User: Which surface does this 63-residue minibinder cover on its target, an antibiotic biosynthesis monooxygenase from Pseudomonadota?

Target sequence: MAAGVILEVKAKPGTGDELVAFFRSILPETRAHDGCTSVETLRNSDDPDLVVVVEVWESREQYEKYLAWQRDRGTSARLIGRLAESPSIRHFELTDA

Starting binder: MREMLEILLEIAEKDPEAERLAKMEDFYDFFGYQAEKFGKENDPTREEMREFVLKIIELFIKF

Modelled complex:
Amino acid sequence: MAAGVILEVKAKPGTGDELVAFFRSILPETRAHDGCTSVETLRNSDDPDLVVVVEVWESREQYEKYLAWQRDRGTSARLIGRLAESPSIRHFELTDA
Amino acid sequence: MREMLEILLEIAEKDPEAERLAKMEDFYDFFGYQAEKFGKENDPTREEMREFVLKIIELFIKF
């Protein structure tokens, strides 16, 4: 079952550009990972420090393997260290709408 | 802030995973920011501070 993932992160005040650059540096590798269908990075138009990453994967299992791999490499910690708040991950099923 | 750091170090003495995190710059970047904010906004008891510290540790282990 194809899986959607929404990651919402809030950068420390005034550091939204650096957070976007961080994603620019790591997301090409994400897009190349087994099971990744698409990744789009969105920035809140009213709050430049708020970033949303919208992902589609062939399965949630593949996403969870990817997430564990990033955690083991320290990439997740580097992301969290840039944030003003705990990240939010929400999981979805794709629909035909 | 200083009391939450003391709590972190007490936990790290008994938990190898917490000990590892307590040596990471990225952990302290987030921990310091969150601890200062939590202390200013809440005037927490020591028990509330401990629960907060444990939540940050869990975030880094799980995420």

Expert: It covers a helical stretch of the target from Arg71 to Gly81 and the following loop, Leu83 to Pro87. Beside these lie the target's Leu7 and Ile89, on strands, and Lys12 and Pro13, in another loop. The binder meets this surface with its third and fourth helices and its terminal residue. All structures here are computed models, and the outcomes drawn from them are predictions, not measurements.

Each design is compared with the reference, the best design so far, which is initially the starting binder.

User: What does p.Lys37Asn do to the binder?

Expert: Lys37, in helix 3, only grazes the target's Ala84 and Glu85. The design ranks lower than the reference and has no reliable placement on the target. Losing a positive charge near Glu85 may matter, as may asparagine's poorer fit to a helix, but such faint contacts do not settle the cause.

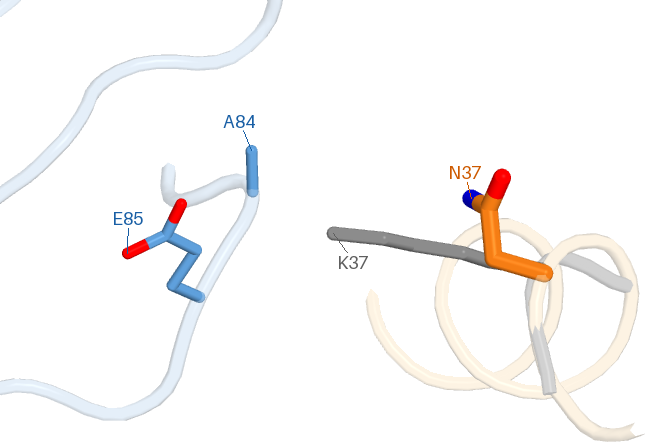
The p.Lys37Asn site, with the old side chain in gray, the new one in orange and the target's Ala84 and Glu85 in blue. Dashes in these pictures mark polar contacts in a single prediction; a bond that most other predictions lack is treated as absent in the text.

User: What about p.Phe30Arg?

Expert: Phe30, also in helix 3, rests against the target's Ile80, Leu83, Glu85 and Ser86. With arginine, the design ranks far lower. Its position on the target is uncertain, probably because a flexible, charged side chain is a poor replacement for a ring covering the nonpolar Ile80 and Leu83.

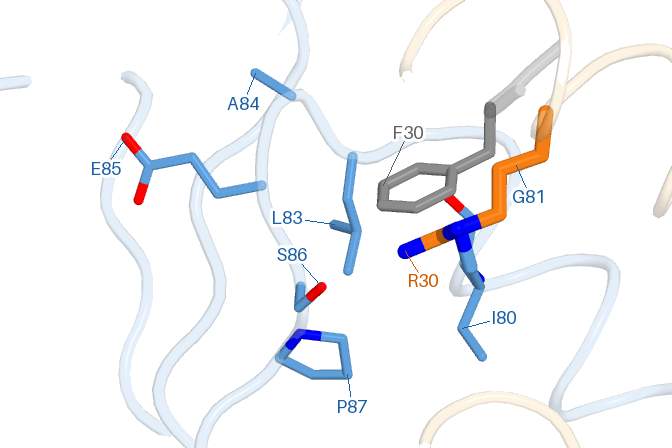
The p.Phe30Arg substitution among target residues including Ile80, Leu83, Glu85 and Ser86.

User: And the opposite charge, p.Phe30Glu?

Expert: This replaces the same ring, where the target's Ile80 helix runs into the Leu83 loop. It too ranks far lower, with no dependable new contacts. Since both charges fare badly, the likely problem is losing the aromatic surface and burying a charge of either sign.

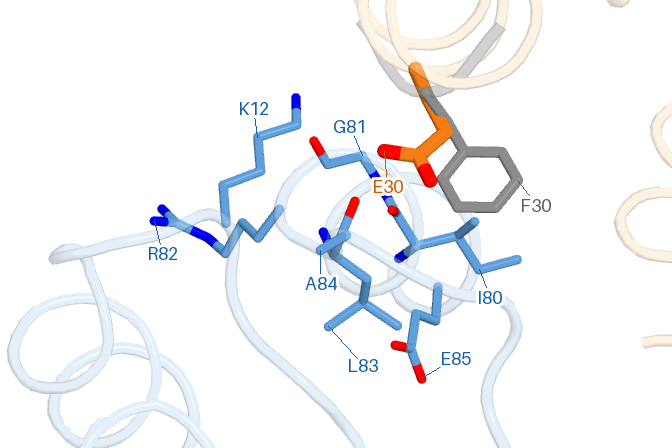
The p.Phe30Glu variant laid onto the reference pose, near the target's Ile80, Leu83 and Glu85.

User: How does p.Phe60Ile fare?

Expert: Phe60, in helix 4, lies against Ala77 and Ile80 on the target's helix. The substitution ranks far lower, and the model cannot place this binder with confidence. Isoleucine is hydrophobic too, but it is shorter and branches near the backbone, so it may fail to span the patch that the flat ring covers.

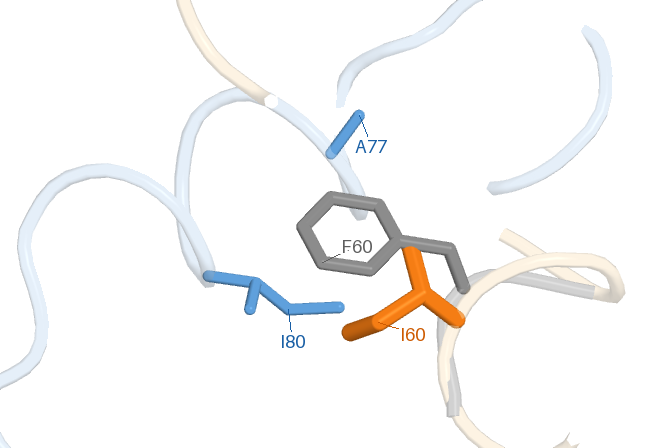
The p.Phe60Ile variant superimposed on the reference pose, with the target's Ala77 and Ile80.

User: What happens with the same exchange at the chain's end, p.Phe63Ile?

Expert: Phe63 nestles among the target's Leu7, Leu79, Ile80, Pro87 and Ile89, and its backbone hydrogen-bonds to Ser76. This design ranks far lower as well. No trustworthy arrangement emerges, which suggests that this nonpolar pocket needs more reach and bulk than isoleucine offers.

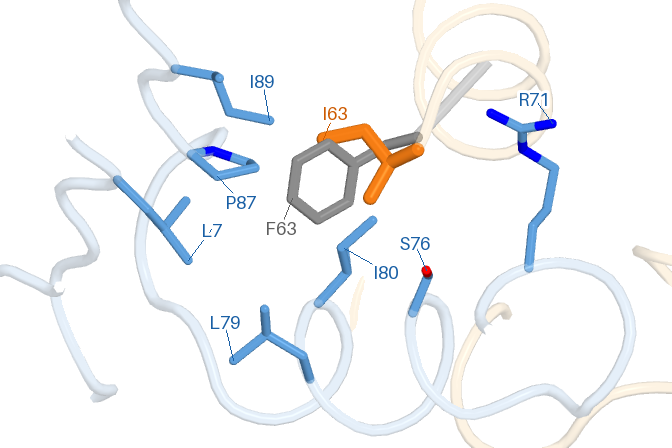
The p.Phe63Ile substitution with the target's Leu7, Ser76, Leu79, Ile80, Pro87 and Ile89.

User: What does p.Asp29Gln change?

Expert: Asp29, in helix 3, touches the target's Gly81 and hydrogen-bonds through its own backbone to the target's Lys12. The design ranks about level with the reference, so it is not carried forward. Glutamine keeps both contacts, plausibly because a backbone bond depends little on the attached side chain.

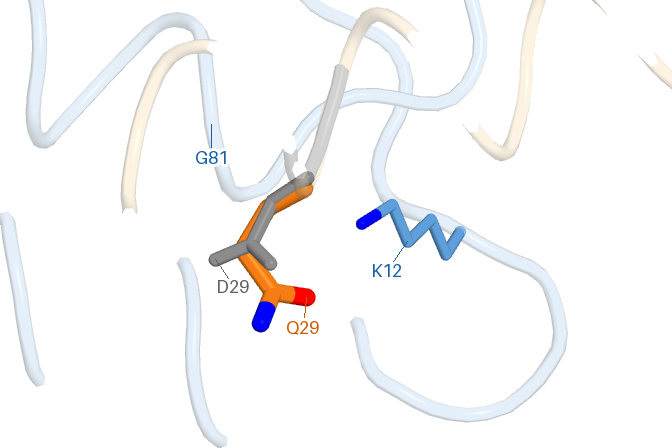
The p.Asp29Gln substitution beside the target's Lys12 and Gly81.

User: And p.Gln34Asn?

Expert: Gln34 reaches from helix 3 to hydrogen-bond with the backbone of the target's Ala84. Asparagine ranks far lower and leaves the modelled complex in doubt. It holds the same amide on a shorter arm, perhaps stranding a polar group where it finds no partner.

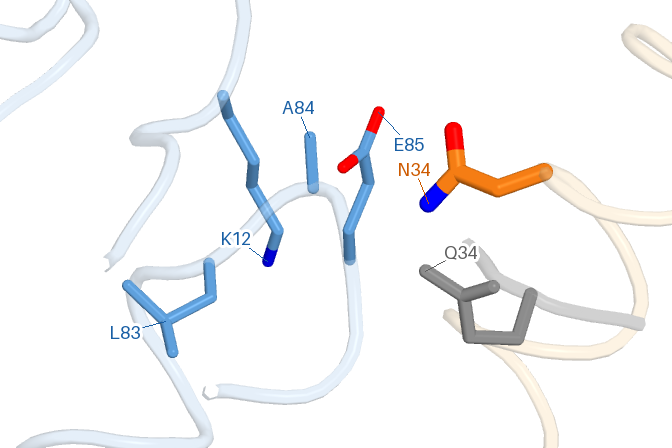
The p.Gln34Asn variant laid onto the reference pose, with the target's Lys12, Leu83, Ala84 and Glu85.

User: What about p.Phe30Tyr?

Expert: The reference still has Phe30 against the target's Ile80, Leu83, Glu85 and Ser86. With tyrosine, the design ranks higher and becomes the new reference. The ring stays against Ile80, Leu83 and Glu85, and the side chain now hydrogen-bonds to both the backbone and the side chain of Ser86. Unlike arginine or glutamate, tyrosine seems to preserve the aromatic fit while offering a hydroxyl to the polar edge of the patch.

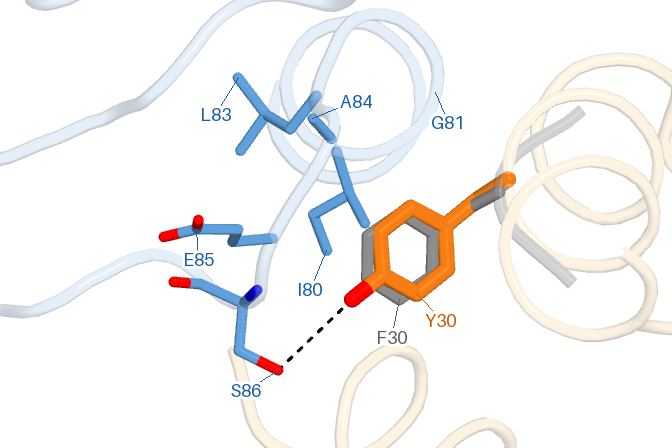
The p.Phe30Tyr substitution among target residues including Ile80, Leu83, Glu85 and Ser86.

User: With Tyr30 in place, what does p.Lys62His do?

Expert: Lys62, at the end of helix 4, uses its backbone to hydrogen-bond with the target's Arg71. The ranking is essentially unchanged, and lysine stays. Histidine makes the same backbone bond, which may be why the exchange is tolerated.

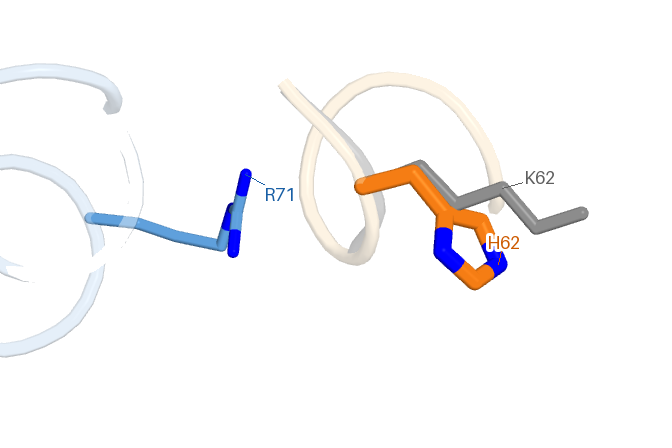
The p.Lys62His substitution next to the target's Arg71.

User: How about p.Leu59His?

Expert: Leu59, in helix 4, sits against the target's Ile80, Ser86 and Pro87. Histidine ranks far lower, and the binder's placement becomes unclear. A rigid, polar ring is probably a poor match for the hydrocarbon surfaces of Ile80 and Pro87.

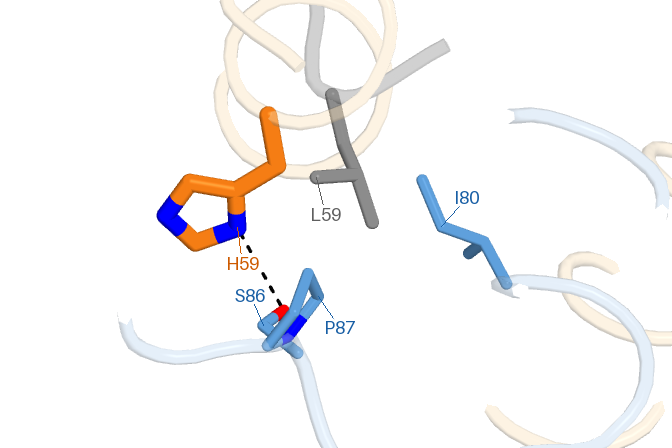
The p.Leu59His substitution with the target's Ile80, Ser86 and Pro87.

User: What comes of p.Ile61Val?

Expert: Ile61, in helix 4, makes only glancing contact with the target's Arg71. This design ranks about the same, leaving the reference as it is. Valine brushes Arg71 just as lightly, so the missing carbon appears to contribute little to the interface.

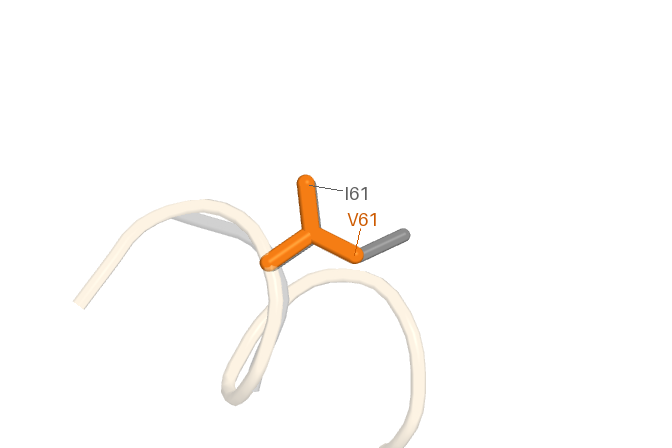
The p.Ile61Val substitution, with no target residue close enough to be drawn.

User: And p.Leu59Ala?

Expert: This trims the leucine that meets the target's Ile80, Ser86 and Pro87. The result ranks far lower, without a convincing bound arrangement. Alanine suits a helix but likely leaves a gap here. Taken with histidine, it suggests that the position needs both bulk and nonpolar character.

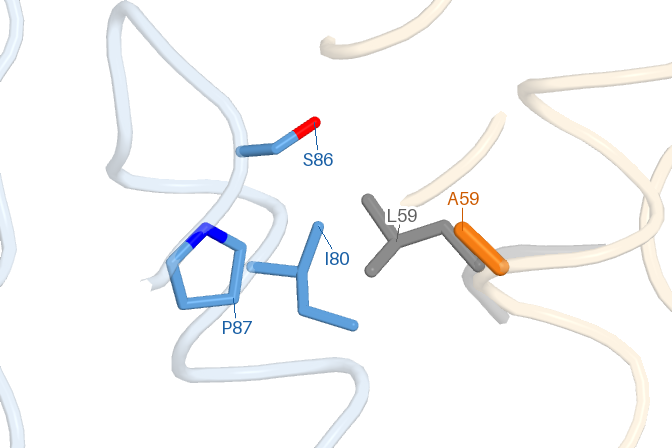
The p.Leu59Ala variant superimposed on the reference pose, with the target's Ile80, Ser86 and Pro87.

User: What does p.Glu48Asp do?

Expert: Glu48, earlier in helix 4, has no consistent contact with the target. The design ranks on a par with the reference and is not kept. Aspartate finds no lasting partner either, and preserving the charge away from the interface presumably disturbs little.

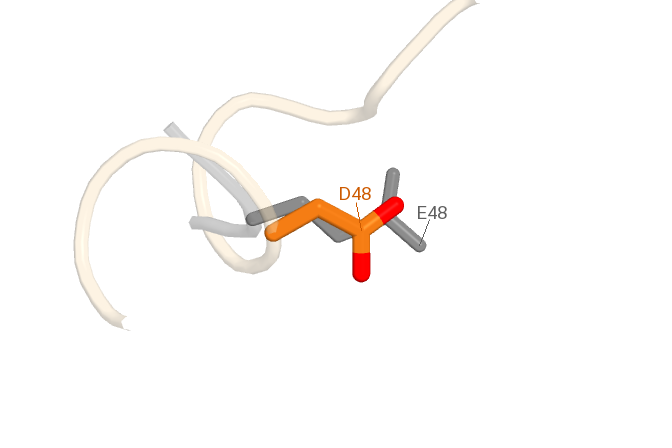
The p.Glu48Asp substitution, with no target residue near enough to show.

User: How does p.Phe63His compare?

Expert: In the current reference, Phe63 contacts the target's Leu7, Ser76, Leu79, Ile80, Pro87 and Ile89. The histidine design ranks far lower, and its contacts cannot be read reliably. Histidine offers a smaller, polar ring, whereas isoleucine offers hydrophobicity without a ring, so the pocket seems to favor a side chain that is both large and nonpolar.

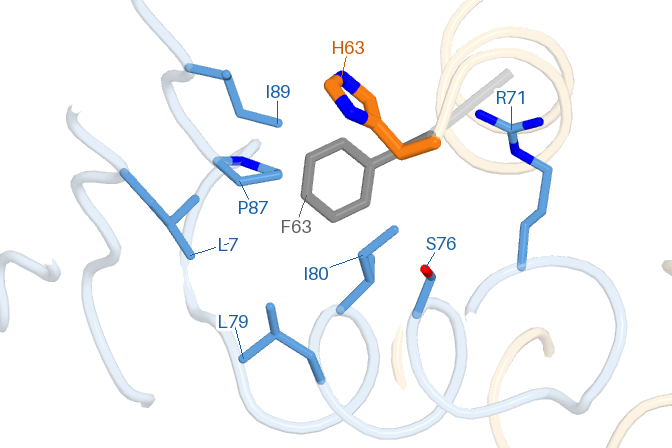
The p.Phe63His substitution with the target's Leu7, Ser76, Leu79, Ile80, Pro87 and Ile89.

User: What about p.Gln34Val?

Expert: Gln34 still hydrogen-bonds to the backbone of the target's Ala84. Valine ranks far higher, and this design, which also carries Tyr30, becomes the reference. Val34 loses the hydrogen bond and only skims Ala84, so the contacts do not explain the gain.

The bond is evidently dispensable here, which makes its loss a doubtful explanation for the asparagine result. A compact nonpolar group may cost less to shield from water than an amide, although asparagine is tested alongside Phe30 and valine alongside Tyr30.

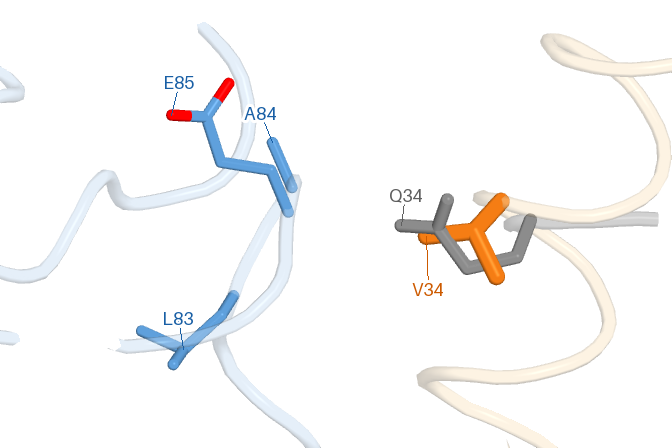
The p.Gln34Val substitution beside the target's Leu83, Ala84 and Glu85.

User: And p.Lys62Asp?

Expert: Lys62 has its backbone hydrogen bond to the target's Arg71. With aspartate the design ranks far lower, so the reference stands. The bond persists, and the contacts give no reason for the drop. One possibility is that a negative charge is unfavorable at the C-terminal end of a helix, a penalty that lysine and histidine both avoid.

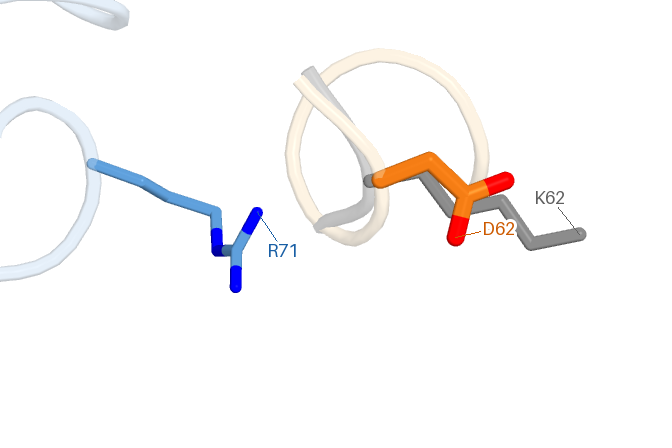
The p.Lys62Asp substitution next to the target's Arg71.

User: Which design is best overall?

Expert: The one combining p.Phe30Tyr and p.Gln34Val. It ranks far higher than the starting binder, and its interface is predicted with confidence.

Its sequence is: MREMLEILLEIAEKDPEAERLAKMEDFYDYFGYVAEKFGKENDPTREEMREFVLKIIELFIKF

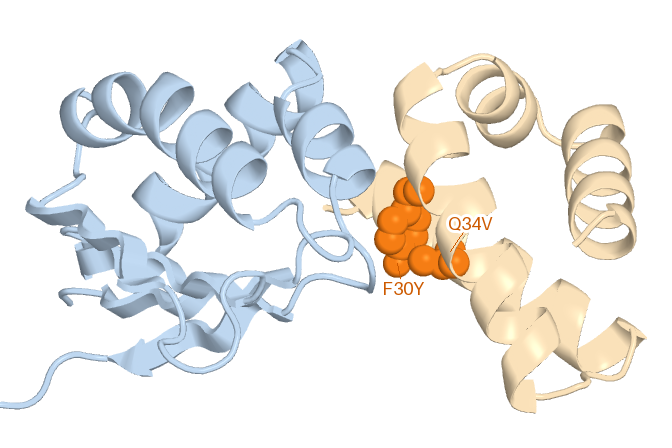
The whole final complex, with the target in pale blue, the binder in pale orange and the changed side chains, Tyr30 and Val34, as orange spheres.

User: So what does this target want from a binder?

Expert: The predictions favor a well-fitted nonpolar cluster around the target's Ile80, formed by the binder's Tyr30, Leu59, Phe60 and Phe63. That means a bulky aliphatic side chain at 59 and large nonpolar rings at 60 and 63. At 30, tyrosine does best, pairing a ring with a hydrogen bond to the backbone of the target's Ser86 that persists in the final model. At 34, valine is favored over either amide.

Around this core, the binder's Asp26 meets the target's Ala77 and Arg78, and its Tyr33 meets the target's Lys12, Pro13 and Ala84, though neither position is tested. Binder positions 29 and 62 supply backbone hydrogen bonds and accept glutamine and histidine respectively, while conservative changes at 48 and 61 make little difference.

For predicted binding, the choices to avoid are a charge at 30, alanine or histidine at 59, isoleucine at 60, isoleucine or histidine at 63, asparagine at 34 or 37, and aspartate at 62.